Nanobody substitutions against a bacterial addiction module antitoxin

The target was a bacterial protein annotated as an addiction module antitoxin. Its site combined a strand surface, including Q4, V5, E6, F7, E66 and I71, with a helical surface bearing K9, F12, L15, K27, V30 and Q31. All structures here were modeled, so every effect on binding is a prediction and none was measured.

Target sequence: MTYQVEFTKKAFKQLGKLSKDLQQKIKTKVQELADNPRHSGVVKLENSDDRYRIRIGDYRVLYEIEDDLLIVSVIRVGHRRDVYRNE

Starting nanobody sequence: QVQLVESGGGSVQAGGSLRLSCAASGYDLFFLAIGWFRQAPGKEREGVAALIGIGGSTYYADSVKGRFTVSLDNAKNTVYLQMNSLKPEDTALYYCAASPRAGVDLLTPSNYDYWGQGTQVTVSA

Backbone model:
């Protein structure tokens, strides 16, 4: 079962501010989400029903899963210090 | 900030082939949905083909299925439209477009945020 992975406009802008090396690492991780958005490296966030995160060093990719539509929506990309403070 | 530049347009006789290129700068096309659109004089812009960078899914308008192939070269950050068995009805200005959103109808122009300037394809009988 394959999910379509997309970025919100906000998350896309955040992605663009990151180094090329970090973007390359994010590329690998988001490809994994298309195949399995709930793989063992994922943490479900306590304060939401469908919000999850993956970790890349000190950085985080926050995303939501819509199972009915088979969509993974990346909503935030940023440093762990910043990514949880704003929706 | 995604900049898209199309190339590869030209004139060809019916039955011929052309390959269009859409080179991107600013962002990696892998993170985007990419669509090819075309507009003939006096007609509305219509979707031709689309590709989602993550996962590699492709979509085609019925009028071009079996004749056109969309592909992505990640190393060159370039998407291609291979057009075979061209018909005079394929004559149009061809545009590439990109969007970070992929959970929408990818052949609908209003769903795209970034656009190239277009490249002309002319197919003579």
């Amino acid at each position: 079962m394959t999910y379509q992975v997309e970025f919100t406009k906000k998350a896309f802008k955040q992605l663009g501010k990151l180094s090329k090396d970090l973007q390359q690492k994010i590329k690998t991780k988001v490809q994994e989400l298309a195949d399995n958005p709930r793989h063992s490296g994922v943490v479900k966030l306590e304060n939401s029903d469908d919000r999850y995160r993956i970790r890349i060093g000190d950085y985080r990719v926050l995303y939501e899963i819509e199972d009915d539509l088979l969509i993974v929506s990346v909503i935030r990309v940023g440093h762990r210090r910043d990514v949880y403070r704003n929706e | 900030q995604v900049q898209l530049v199309e190339s590869g347009g030209g004139s060809v006789q019916a039955g011929g082939s052309l390959r269009l290129s859409c080179a991107a700068s600013g962002y990696d096309l892998f993170f985007l949905a990419i669509g090819w659109f075309r507009q003939a004089p006096g007609k509305e812009r219509e979707g031709v083909a689309a590709l989602i960078g993550i996962g590699g899914s492709t979509y085609y308008a019925d009028s071009v299925k079996g004749r056109f192939t969309v592909s992505l070269d990640n190393a060159k950050n370039t998407v291609y439209l291979q057009m075979n068995s061209l018909k005079p009805e394929d004559t149009a200005l061809y545009y590439c477009a990109a969007s970070p959103r992929a959970g929408v109808d990818l052949l609908t122009p209003s769903n795209y945020d970034y656009w190239g300037q277009g490249t002309q394809v002319t197919v003579s009988a």

Numbering runs sequentially along each chain. In the starting model, the nanobody's CDR1 lay against the helices, CDR2 met the target near Q4 and V30, and CDR3 followed the strand at E6 and F7. Each mutant was compared with the parent sequence, meaning the best design up to that point. Substitutions always refer to the nanobody.

The mutant G103->D, in CDR3, was predicted to bind much more weakly. Glycine had made a backbone hydrogen bond to the target's E6. Aspartate kept that bond but brought its own negative charge close to the glutamate, and repulsion probably explains the loss.

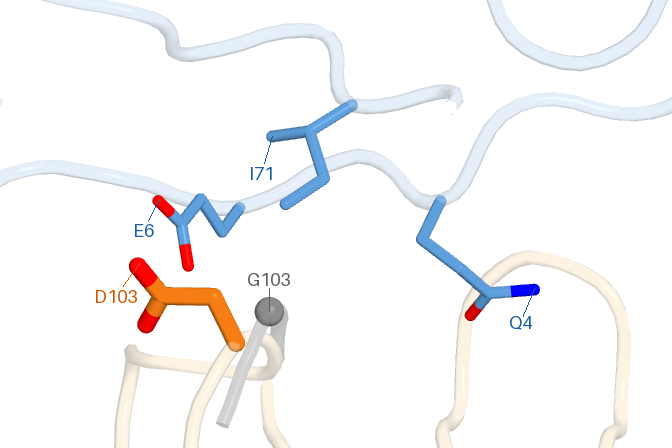
G103->D near target Q4, E6 and I71, with the old side chain gray, the new one orange and target residues blue. These views use one predicted model apiece and draw its polar contacts as dashes; a bond that most other predictions lack is treated as absent in the text.

Y59->T + P100->V gave a far lower predicted affinity. In CDR2, the shorter threonine lost the tyrosine's hydrogen bond to target Q4. In CDR3, valine still touched target F12 but lacked proline's side-chain contact and backbone hydrogen bond with target F7. The cost could not be divided between the two substitutions.

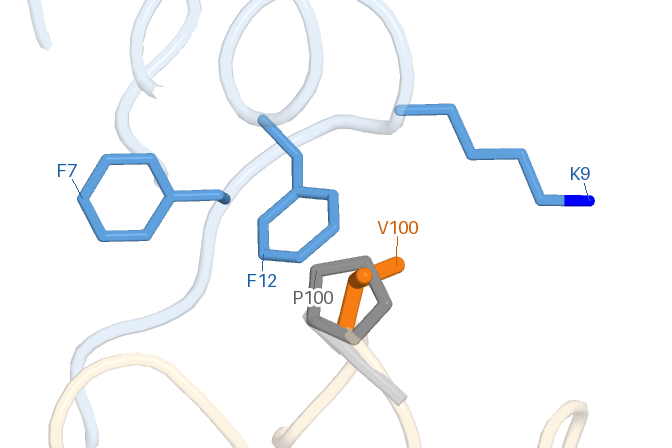
P100->V with target F7, K9 and F12.

With G55->L in CDR2, predicted affinity was about the same. Glycine had no lasting contact, whereas leucine rested against target T2 and Q4. Smaller gains appeared elsewhere, but the salt bridge from nanobody D113 to target K9 disappeared. Added contact alone did not guarantee an improvement.

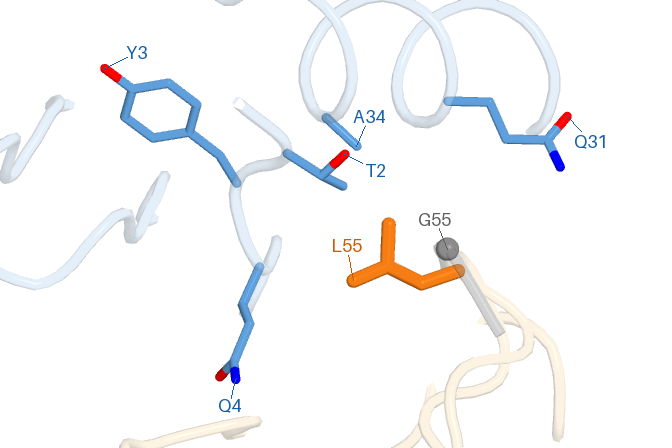
G55->L with target T2, Y3, Q4, Q31 and A34.

F31->R + D113->S was predicted to bind far more weakly, and the complex could not be modeled reliably. F31 in CDR1 had nestled among target F7, L15 and K27, a largely greasy setting that would be expected to suit arginine poorly. Serine in CDR3 also removed the charge that had paired with K9. Either substitution could have contributed.

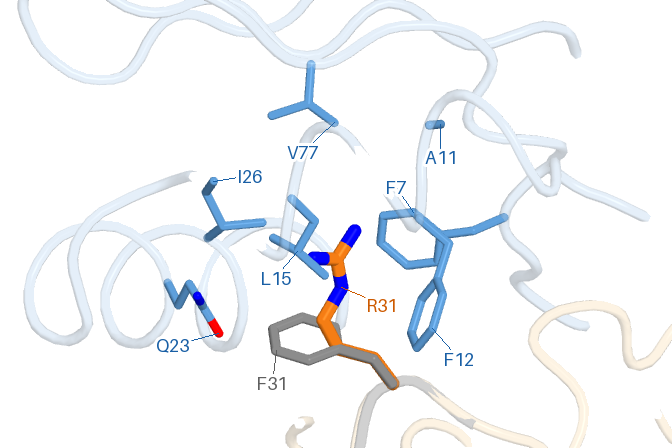
F31->R laid onto the parent's pose, with target F7, A11, F12, L15, Q23, I26 and V77.

Predicted affinity was much lower for F30->Q + L32->Q, whose placement on the target was uncertain. In the parent's CDR1, F30 had leaned on target K27 and Q31, and L32 on target F12. Making both polar plausibly removed hydrophobic support from the loop.

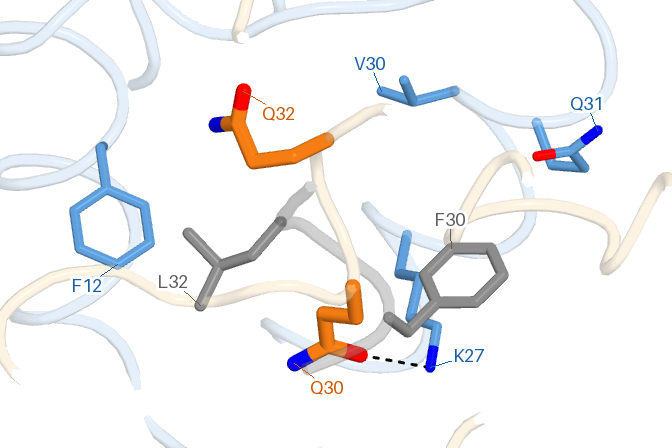
F30->Q + L32->Q with target F12, K27, V30 and Q31.

Y27->I + G103->T left predicted affinity essentially unchanged. Isoleucine in CDR1 retained the contact with target F12 but not G16. Threonine kept the backbone bond to target E6, added another hydrogen bond to it and touched I71, while nanobody Y59 lost its bond to Q4. Position 103 apparently had room for a neutral polar side chain.

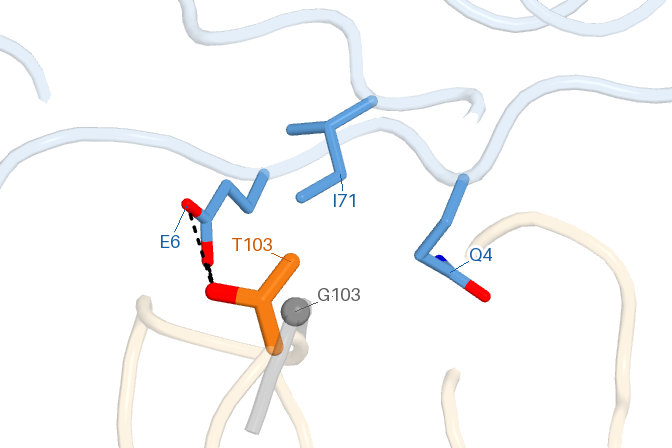
G103->T with target Q4, E6 and I71.

The mutant D28->T + R101->L was predicted to bind much more weakly and had no dependable binding geometry. D28 in CDR1 had formed a salt bridge with target K27, while R101 in CDR3 had only grazed E6 and F7. Both substitutions removed a charge opposite to a nearby target charge, but their separate effects were unknown.

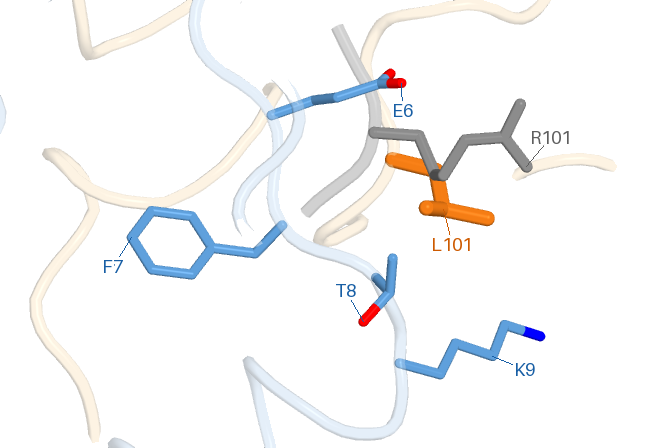
R101->L with target E6, F7, T8 and K9.

For Y114->L in CDR3, predicted affinity hardly moved. Tyrosine had lain against target F12, and leucine made no persistent contact. Framework residue V2 also left F12. These contacts seemed dispensable, perhaps because nanobody L32 and P100 still covered that ring.

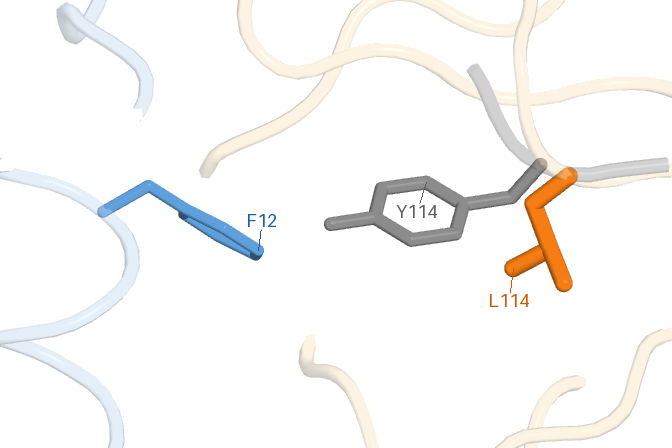
Y114->L with target F12.

G103->R + T108->S, both in CDR3, was predicted to bind more tightly and became the parent sequence. Arginine preserved the backbone bond to target E6, lay along E6 and I71, and formed salt bridges with E6 and E66. Position 108 stayed clear of the target before and after, and nanobody G55 gained a backbone bond to Q31. Charge complementarity at 103 was the likeliest explanation, consistent with the aspartate result, although arginine was never tested alone.

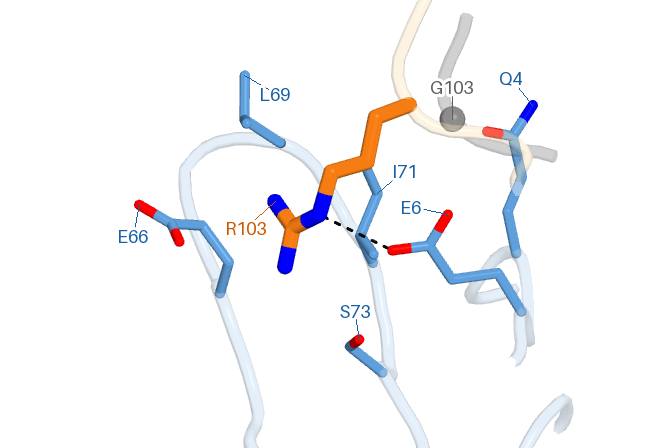
G103->R with target Q4, E6, E66, L69, I71 and S73.

F30->E + A102->Q had a far lower predicted affinity, with no trustworthy model of the complex. F30 had covered target K27, V30 and Q31, and A102 in CDR3 had made a backbone hydrogen bond to E6. Losing the ring or crowding the strand might have been responsible, but there were no new contacts to inspect.

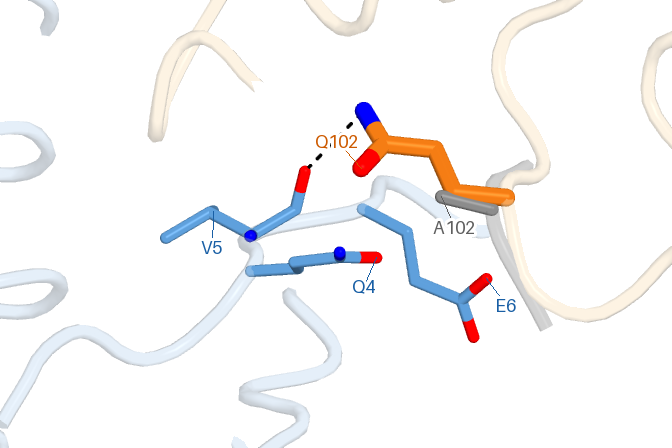
A102->Q with target Q4, V5 and E6.

G55->R was predicted to bind about as tightly as the parent. Glycine's backbone bond to target Q31 gave way to arginine contacts with T2 and A34 and a salt bridge with D35. Meanwhile, nanobody F30 slipped away from target V30. The exposed charge pair may have earned little beyond the cost of shedding water and ordering a long side chain.

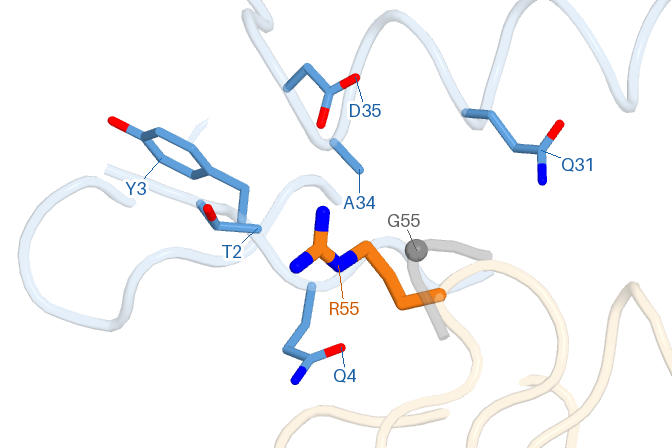
G55->R with target T2, Y3, Q4, Q31, A34 and D35.

Predicted affinity was higher for G55->T, which became the parent sequence. Threonine gave up the backbone bond to target Q31 but sat against Q4 and hydrogen bonded to it. Nanobody S57 also bonded to Q4, while I54 reached target Q31 and F31 reached Q23. A short polar side chain seemed to suit this spot, supplying a bond to Q4 that leucine and arginine had not.

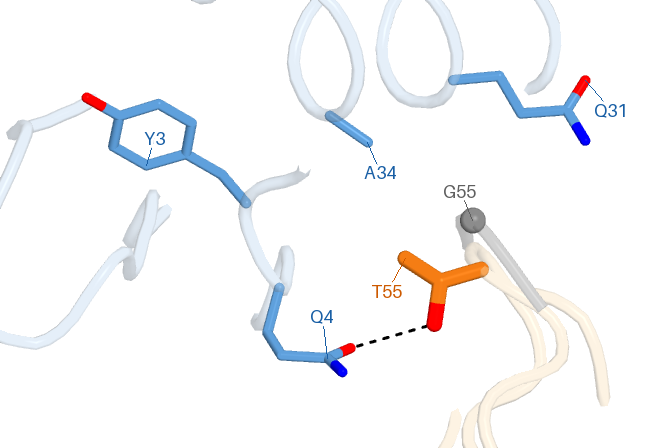
G55->T with target Y3, Q4, Q31 and A34.

With F30->D, the nanobody was predicted to bind more weakly. The ring had spanned target K27, V30 and Q31, whereas aspartate engaged only K27. Its new salt bridge came with the loss of the one from nanobody D28 to the same lysine. In effect, the mutant appeared to trade away hydrophobic surface for a charge pair it already had.

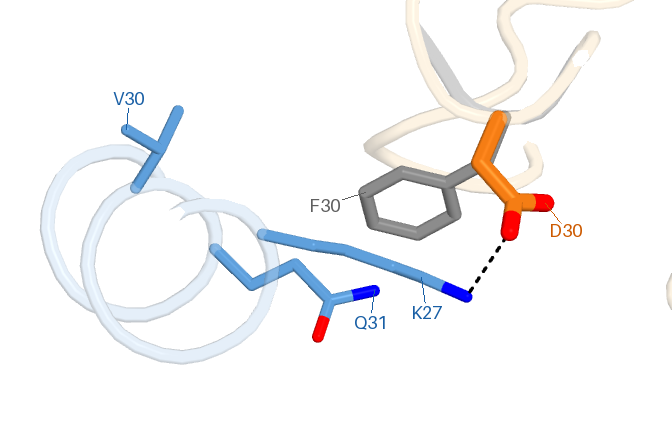
F30->D with target K27, V30 and Q31.

D28->W + R103->K gave a much lower predicted affinity. Tryptophan touched target K20 and abandoned the salt bridge with K27. Lysine retained the backbone bond to E6 and the contact with I71, but made neither of arginine's salt bridges. Positive charge alone did not reproduce the geometry of the longer, forked arginine, though the two substitutions shared any blame.

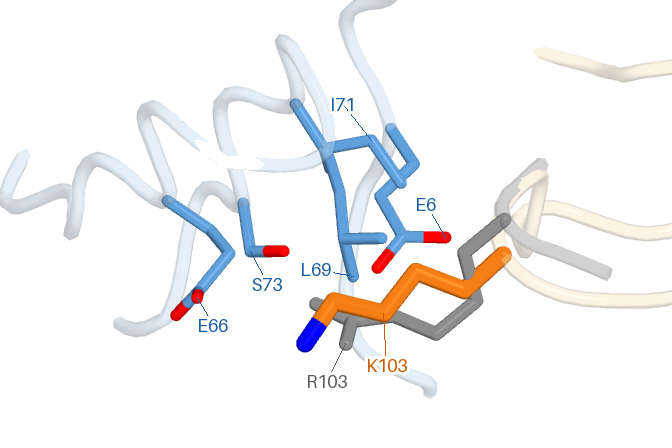
R103->K with target E6, E66, L69, I71 and S73.

The mutant Y27->T + V104->G was predicted to bind more tightly and was carried forward as the parent sequence. Tyrosine had contacted target F12 and G16, while threonine merely brushed F12. Position 104 in CDR3 had no sustained contact in either form. The contacts did not explain the gain, and neither substitution could be credited alone.

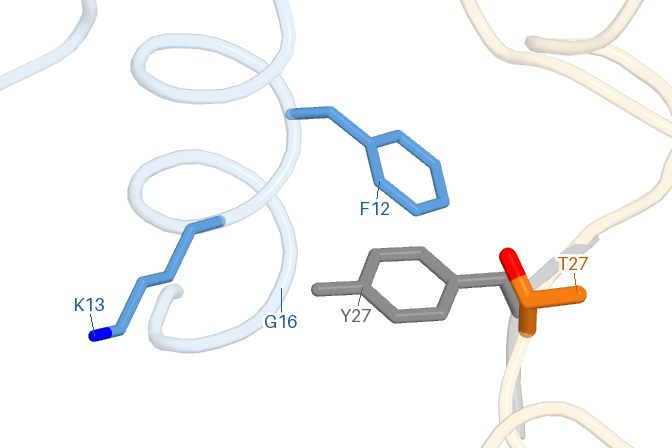
Y27->T with target F12, K13 and G16.

Predicted affinity was far lower for F30->D + T55->Y. Aspartate again paired with target K27 as D28 let go of it. Tyrosine rested on target A34 instead of bonding to Q4, and nanobody S57 lost its Q4 bond too. F30->D had been unfavorable in an earlier parent, and the bulky ring at 55 may have added to the cost.

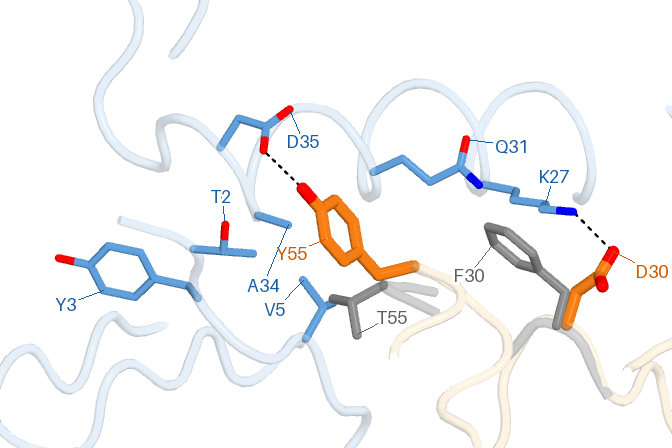
F30->D + T55->Y with target T2, Y3, V5, K27, Q31, A34 and D35.

D28->E + T55->Y was predicted to bind much more weakly. Glutamate preserved the salt bridge to target K27, but tyrosine again exchanged Q4 for A34, and nanobody I54 lost touch with target F7, as in the preceding mutant. The recurrence cast suspicion on tyrosine, without proving the longer acid harmless.

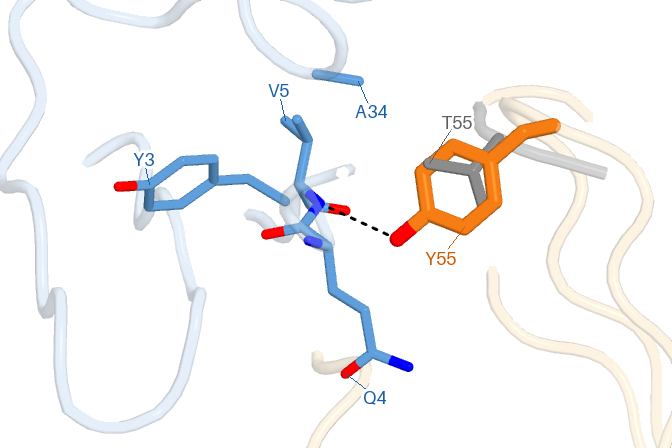
T55->Y with target Y3, Q4, V5 and A34.

For F30->E alone, predicted affinity was lower. Glutamate gave up the ring's contact with target Q31, hydrogen bonded to Q24 and formed a salt bridge with K27. Nanobody D28 switched from K27 to K20. As with aspartate, new polar contacts did not seem to compensate for the missing aromatic surface.

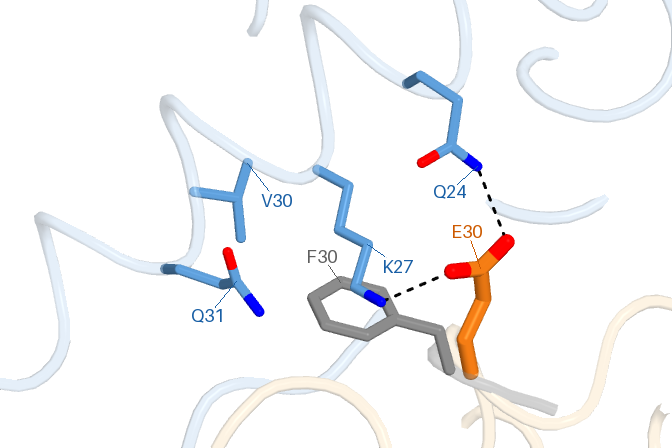
F30->E with target Q24, K27, V30 and Q31.

P100->I made no appreciable difference to predicted affinity. Isoleucine contacted target K9 and F12 but lost proline's contact and backbone bond with F7, and nanobody Y59 lost its bond to Q4. Similar losses had accompanied the large drop for Y59->T + P100->V, so those missing contacts alone probably did not account for that earlier result.

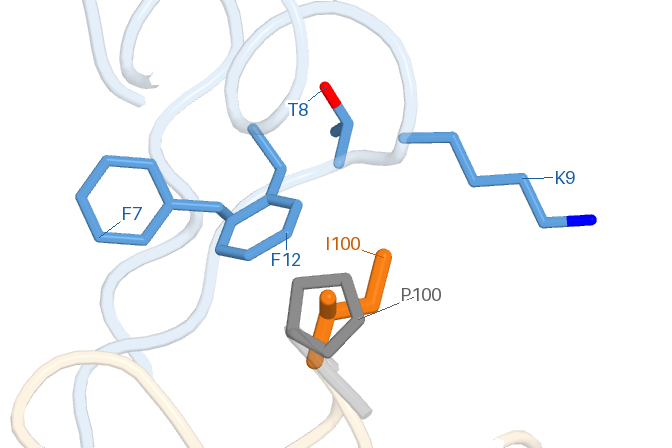
P100->I with target F7, T8, K9 and F12.

The best design overall carried Y27->T + G55->T + G103->R + V104->G + T108->S. It was predicted to bind far more tightly than the starting nanobody, and its interface was modeled with confidence.

Final nanobody sequence: QVQLVESGGGSVQAGGSLRLSCAASGTDLFFLAIGWFRQAPGKEREGVAALIGITGSTYYADSVKGRFTVSLDNAKNTVYLQMNSLKPEDTALYYCAASPRARGDLLSPSNYDYWGQGTQVTVSA

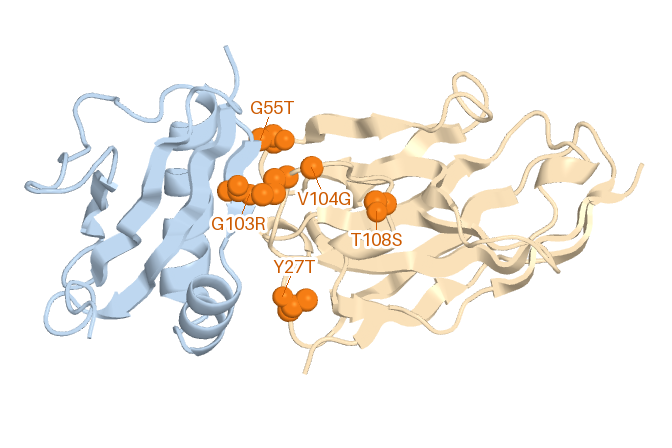
The final complex, with the target pale blue, the nanobody pale orange and side chains that differ from the start as orange spheres.

Taken together, the predictions favored a hydrophobic center flanked by well-placed polar groups. Nanobody F30, F31, L32, I54 and P100 covered the surface around target F7, F12, L15, K27 and V30, with the most direct evidence supporting the ring at 30. The acidic patch at target E6 and E66 was best matched by arginine at 103, with R101 also pairing with E6 in the final model. Target Q4 favored a small hydrogen-bonding residue at 55, supported by S57 and Y59, and target K27 paired with D28. Positions 27 and 114 appeared able to do without their aromatic rings, and 100 accepted isoleucine.

The predictions argued against an acid at 103 or 30 and, less directly because they were tested only in pairs, against tyrosine at 55, lysine at 103, removing the acid at 28, and polar replacements at 31 or 32.